Mutating a minibinder against UPF0102 protein D0544_09950

The target is UPF0102 protein D0544_09950, from Pseudomonadota.

Target sequence: MRWILKQKFNRGQLAENQALSFLQRQGLHLLTRNYAWRGGELDLVMETEGTIVFVEVRQRTSACYGTAQESLSSHKRQRLIQCAQHYLQTQQLCHKPCRFDVLAANGKPRSGQFDFDWIQNAITL

Starting binder sequence: SEARERFKERLAEAVIDELERKDFRAARRVVRRARRMLRRAGILTEEYEDDLNFAMGVVNVVERENQ

In silico complex, binder last:
Amino acid sequence: MRWILKQKFNRGQLAENQALSFLQRQGLHLLTRNYAWRGGELDLVMETEGTIVFVEVRQRTSACYGTAQESLSSHKRQRLIQCAQHYLQTQQLCHKPCRFDVLAANGKPRSGQFDFDWIQNAITL
Amino acid sequence: SEARERFKERLAEAVIDELERKDFRAARRVVRRARRMLRRAGILTEEYEDDLNFAMGVVNVVERENQ
């Protein structure tokens, strides 16, 4: 019980858990979470209608008035793509179509709830 | 900072103590007391406000799950 409560005080984890619930309500099915390979990490790997959907969950901060979907460095993008390719190879899913989505998390002060802007195909392969 | 990280840890532990007892009013009082303490010490920064607001959010989430 205490460990579960401690996890809720991890802001990134709280947002990611709510992002997963949001996507599941949209009909997507979870394949894995936090898949890591060679310095890249895939937050959520989902599936819908035979398509593999790699989801990056990002938090919008008050210090940045742009949207959370607006910037990935080319190095981070490359690591994400390489990590996704490794996942597909390892799971023998290379024959399936895939895409990268971004879920921009907007936290509401004091509510503990996040709203999400879902940007499909946010990262071109 | 180290001081902010220690503050966040102590705040979380104190709030969790009350959440384990399902005493949501006491949990909120912990957050309000911490805010008052920082304000009276003249160190209530925007970063600390964000930490306090987040802790209040956790209380609200746990309370909803308990219903």

All structures and binding outcomes here are computed predictions, not measurements.

The first variant, E46G/R64V, changes the binder's third helix, where Glu46 grazes target Ser62 and Arg64 grazes target Gln113. Engineered into the starting design, our initial reference, the pair loosens predicted binding. No reliable complex emerges. Such marginal contacts explain little, though glycine and valine may both destabilize the helix.

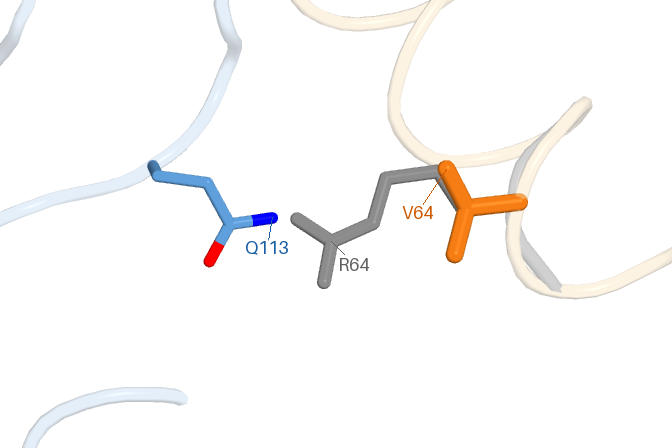
R64V overlaid on the earlier pose near target Gln113, with the old side chain gray, the new one orange and target residues blue. Here and below, any dashes link polar atoms that lie close in one sampled model; the description keeps to bonds found in a majority of the models.

E13D shortens Glu13 in the binder's first helix, which forms salt bridges with target Arg2 and Lys6 and a backbone hydrogen bond to Arg2. My read of the prediction is no real difference in affinity. Aspartate keeps all these interactions, so the shorter reach apparently suffices. The reference stays.

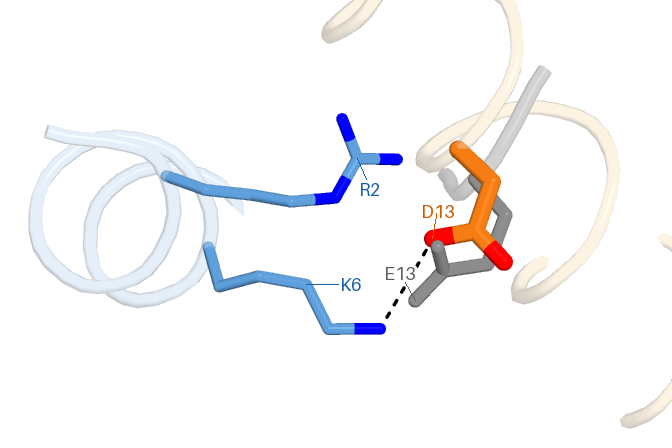
E13D beside target Arg2 and Lys6.

E13Y replaces the same glutamate, the partner of target Arg2 and Lys6, with a neutral ring. The modelled result is essentially no change from the reference, and Glu13 is retained. Tyrosine loses the salt bridges but lies against Lys6 and hydrogen-bonds to it, suggesting that charge is optional here.

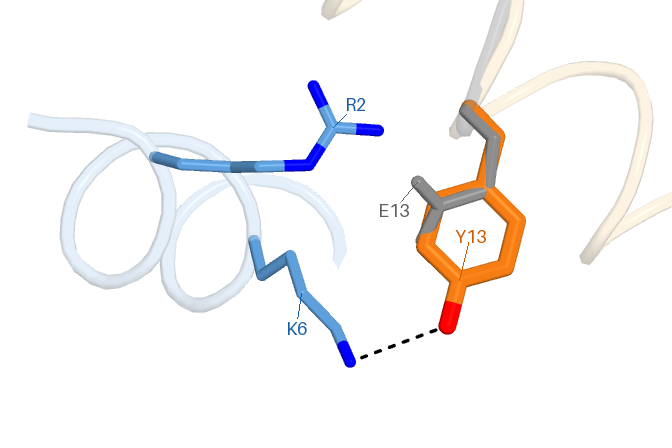
E13Y beside target Arg2 and Lys6.

L19Y enlarges a first-helix leucine that rests on target Leu5. Should it be adopted, the target is expected to be held far more weakly. The binder can no longer be placed with confidence, perhaps because the ring is too bulky for this leucine-to-leucine contact.

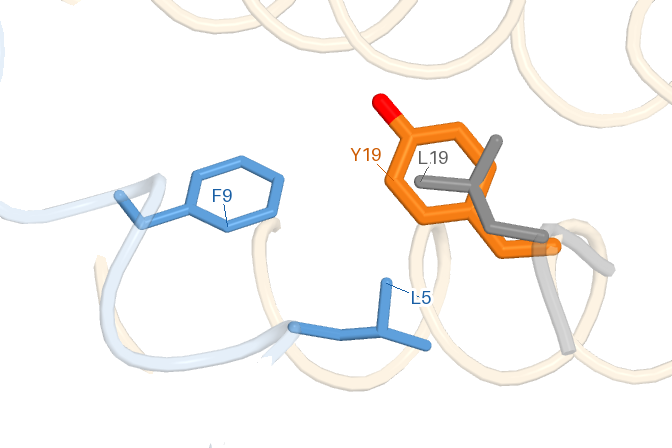
L19Y with target Leu5 and Phe9.

L19K/R35M changes that same neighbor of target Leu5, along with second-helix Arg35, which sits near the like charge of target Arg110. This set greatly underperforms the reference in the prediction and yields no dependable pose. I suspect that putting lysine against a hydrophobic surface outweighs any relief of repulsion, although the effects are not separated.

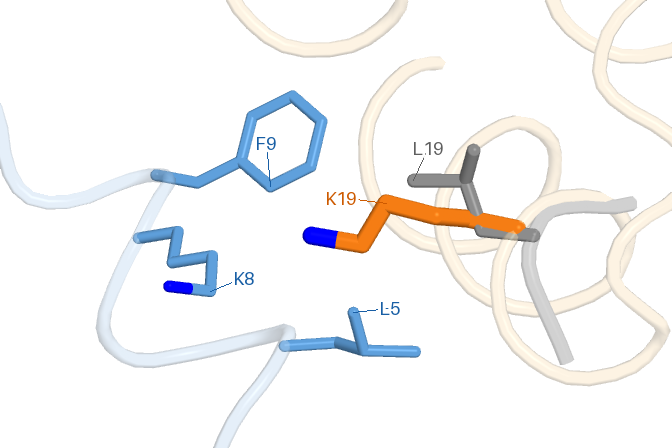
L19K overlaid on the earlier pose, with target Leu5, Lys8 and Phe9.

A12I/F54Q alters first-helix Ala12, which touches target Phe9, and third-helix Phe54, which nestles against target Phe9, Arg11 and Leu14. Following these mutations, the binder is predicted to bind much more weakly. Its placement becomes uncertain. Lost aromatic packing is a plausible cause, and crowding from isoleucine could contribute.

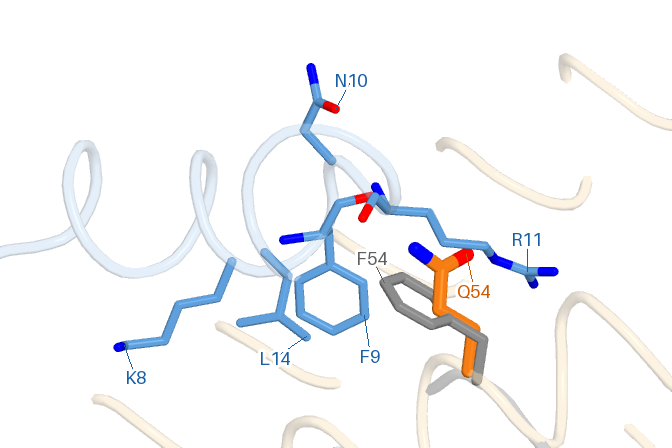
F54Q overlaid on the earlier pose, with target Phe9, Arg11 and Leu14.

G57L adds a side chain to the third helix, where Gly57 only brushes target Arg110, Ser111 and Gly112. Built into the reference, it tightens predicted binding and is carried forward. Leu57 reaches target Pro109, Gly112, Gln113 and Phe114, probably filling empty space while steadying its own helix. Binder Asn53 trades target Arg110 for Pro109, binder Arg35 no longer lies near Arg110, and binder Glu46 and Asp50 pick up target Ser62.

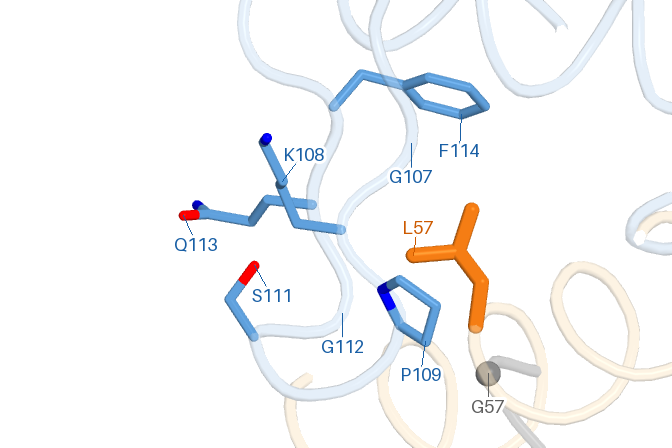
G57L with target Pro109, Gly112, Gln113 and Phe114.

On this new reference, E20D shortens first-helix Glu20, which lies along target Arg2 and forms a salt bridge with it. I read the prediction as a loss in affinity. Asp20 touches target Leu5 instead, while the binder also loses its Ser62 contacts and the bridge from Glu13 to target Lys6. With charge unchanged, inadequate reach is the likely problem.

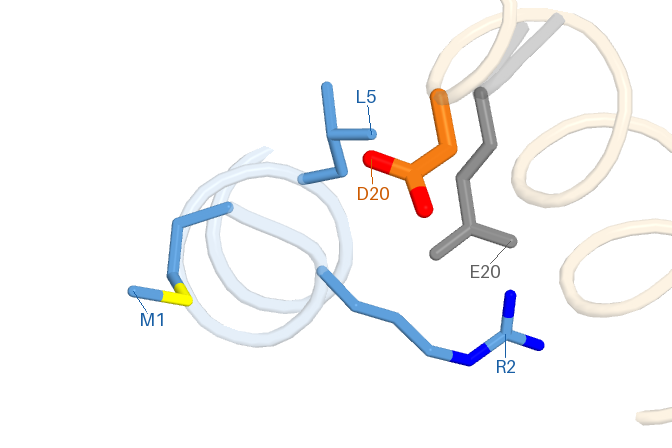
E20D with target Met1, Arg2 and Leu5.

I16E puts an acid in place of first-helix Ile16, which sits among target Arg2, Leu5, Lys6 and Phe9. The computed outcome is a large regression from the reference, with no trustworthy pose. Despite the basic residues nearby, this site probably needs nonpolar packing, and burying a carboxylate is costly.

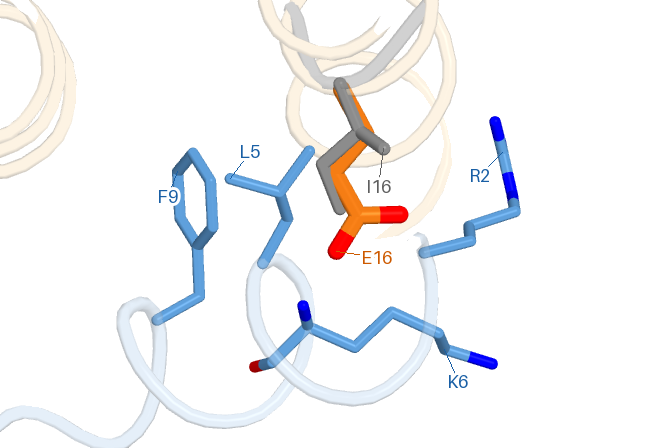
I16E overlaid on the earlier pose, with target Arg2, Leu5, Lys6 and Phe9.

E20Q/V61S neutralizes the glutamate paired with target Arg2 and shrinks third-helix Val61, which now touches target Leu14 and Gly112. With both adopted, the target is expected to be held more tightly, and this variant becomes the reference. Gln20 still lies along Arg2, with a hydrogen bond replacing the salt bridge. Ser61 keeps only Gly112, while binder Leu57 gains target Gly107 and Lys108 and releases Gln113. The smaller serine may let the leucine settle better, but neither mutation can be credited alone.

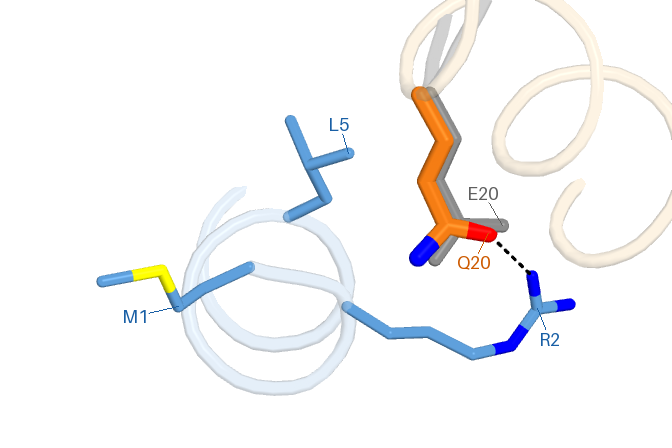
E20Q with target Met1, Arg2 and Leu5.

F54Q/N60K removes the ring that meets target Phe9, Arg11 and Leu14, and replaces third-helix Asn60, which hydrogen-bonds to the backbone of target Pro109. The pair falls far short of the reference in predicted binding. No convincing complex is found. Both variants containing F54Q fare badly, which casts suspicion on it without isolating it.

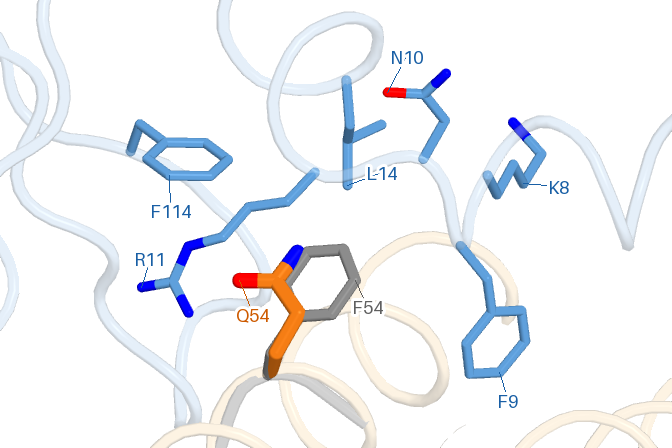
F54Q overlaid on the earlier pose, with target Phe9, Arg11, Leu14 and Phe114.

A12M/Q20W enlarges binder Ala12, next to target Phe9, and binder Gln20, which engages target Arg2. After these changes, modelled binding is about as strong as before, and the reference stands. Met12 touches target Lys6 and Phe9, while Trp20 lies on target Met1 and Leu5. The added packing may offset the Arg2 contacts lost by binder positions 16 and 20.

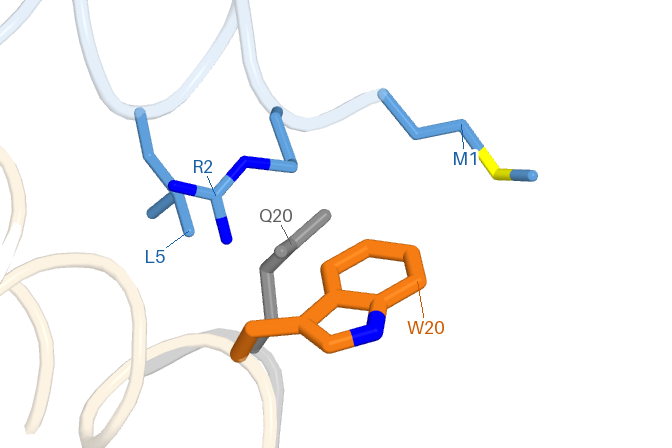
Q20W with target Met1, Arg2 and Leu5.

F54Y adds a hydroxyl to the binder ring seated against target Phe9, Arg11 and Leu14. Introduced into the reference, it sharply loosens predicted binding. Tyr54 keeps Phe9 and Arg11 and hydrogen-bonds to the backbone of target Lys8, but leaves Leu14, which binder Leu57 now touches. Binder Arg4 also comes near the like-charged target Arg11. Accommodating the hydroxyl seems to cost more than its hydrogen bond returns.

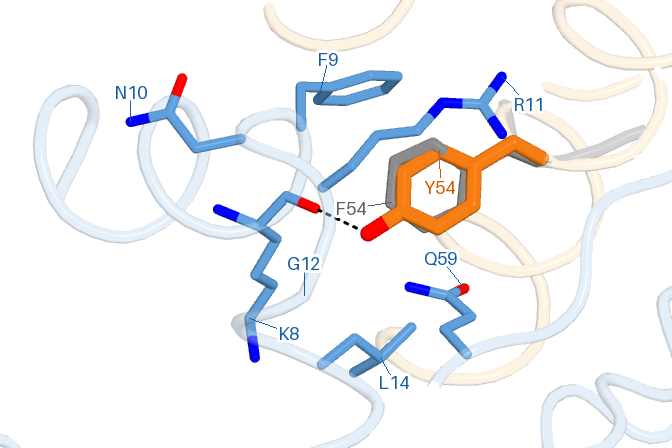
F54Y with target Lys8, Phe9, Arg11 and Leu14.

I16W swaps the isoleucine surrounded by target Arg2, Leu5, Lys6 and Phe9 for a larger hydrophobic residue. My reading is a large loss in predicted affinity. Trp16 contacts target Ile4, Leu5, Lys8 and Phe9, but its binder neighbors suffer: Asp17 loses its salt bridge to target Arg2, Gln20 its packing there, and Leu19 its contact with Leu5. The indole probably wedges the helices apart.

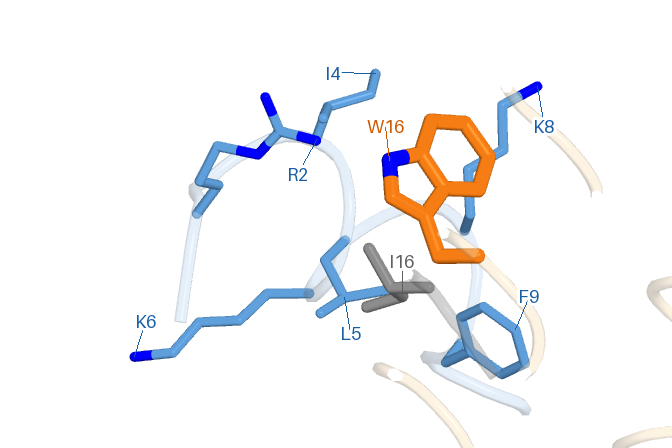
I16W with target Arg2, Ile4, Leu5, Lys8 and Phe9.

Q20E/F54M restores the acid facing target Arg2 and substitutes a flexible chain for the ring on target Phe9, Arg11 and Leu14. In the prediction, this is a major step back from the reference. Glu20 regains its salt bridge and Met54 touches the same residues as phenylalanine, so the contacts do not explain the loss. Methionine may fill the site less well, though the reversion could also matter.

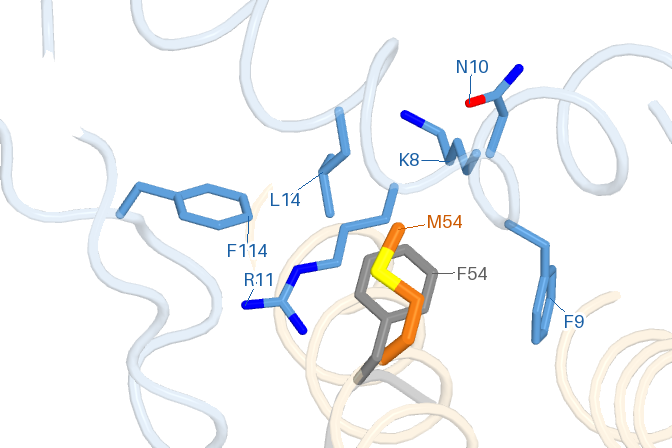
F54M with target Phe9, Arg11 and Leu14.

F54V/L57A trims both Phe54, against target Phe9, Arg11 and Leu14, and Leu57, against the target stretch from Gly107 to Phe114. Were it adopted, the predicted hold on the target would be far weaker. The binder finds no well-defined position, plausibly because adjacent hydrophobic contacts are hollowed out together.

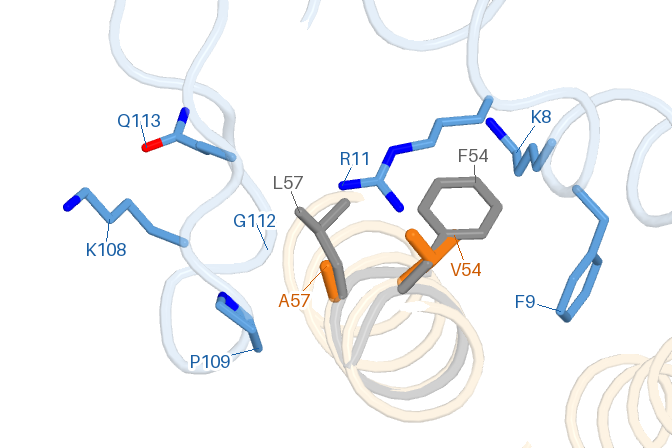
F54V/L57A overlaid on the earlier pose, with target Phe9, Arg11, Pro109 and Gly112.

F54E/V58Y places an acid at the ring's site beside target Phe9, Arg11 and Leu14, and enlarges third-helix Val58, which touches target Lys8 and Phe9. The combination is computed to underperform the reference by a wide margin. Without a credible pose, I can only suggest buried charge, crowding by tyrosine, or both.

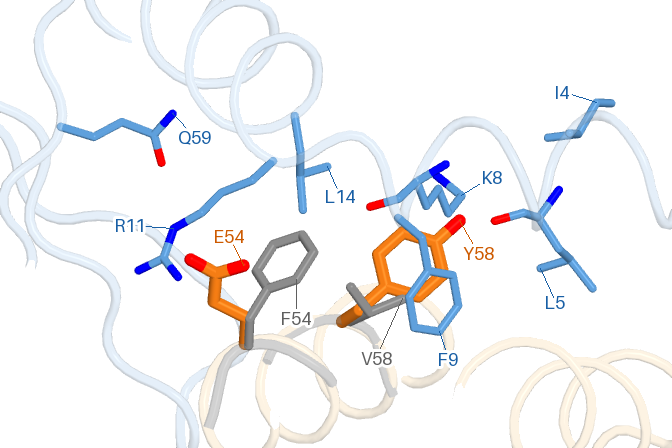
F54E/V58Y overlaid on the earlier pose, with target Lys8, Phe9, Arg11 and Leu14.

A12L/E65Q enlarges the alanine beside target Phe9 and neutralizes third-helix Glu65, which forms a salt bridge with target Lys8. Following these mutations, the binder is expected to bind far more weakly. Leu12 touches target Lys6 and Phe9, and Gln65 hydrogen-bonds to Lys8. Methionine made the same contacts at position 12 in a tolerated variant, so the cause may be leucine's branched shape or the missing salt bridge.

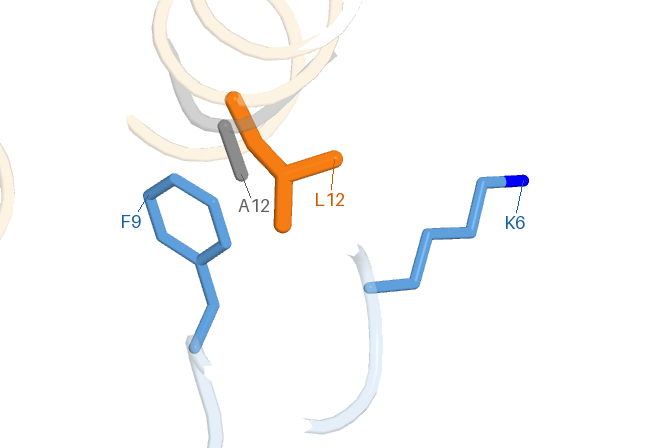
A12L with target Lys6 and Phe9.

The best design overall carries E20Q/G57L/V61S. It is predicted to bind far better than the start, with a confidently modelled interface.

Final binder sequence: SEARERFKERLAEAVIDELQRKDFRAARRVVRRARRMLRRAGILTEEYEDDLNFAMLVVNSVERENQ

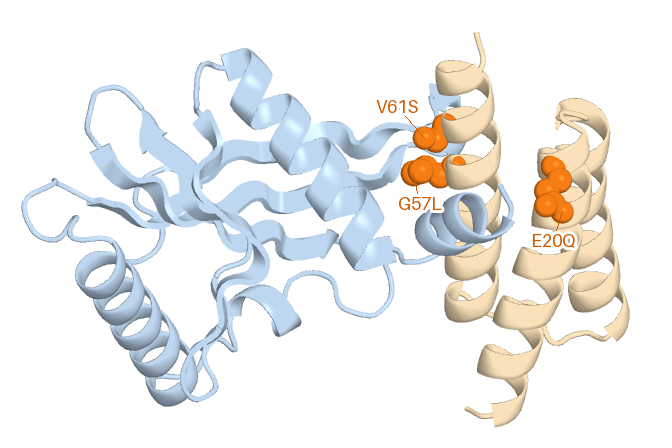
The whole final complex, with the target pale blue, the binder pale orange and the side chains of E20Q/G57L/V61S as orange spheres.

The predictions favor a binder whose first and third helices fit closely around target Leu5, Phe9 and Leu14. On the binder, that means phenylalanine at 54, where even tyrosine is costly, and medium-sized aliphatic residues at 16 and 19, supported by Ala12, Val15, Val58 and Val62. Leucine at 57 extends the packing to target Pro109 through Phe114 and is the only gain traced to a single mutation.

At the edges, the predictions favor binder Gln20 together with a small Ser61, while position 13 accepts glutamate, aspartate or tyrosine. Binder Asp17 and Glu65 pair with target Arg2 and Lys8, respectively, and seem worth keeping, although neither is tested alone. The changes to avoid are charge or large rings at 16 and 19, replacement of Phe54, and a short aspartate at 20.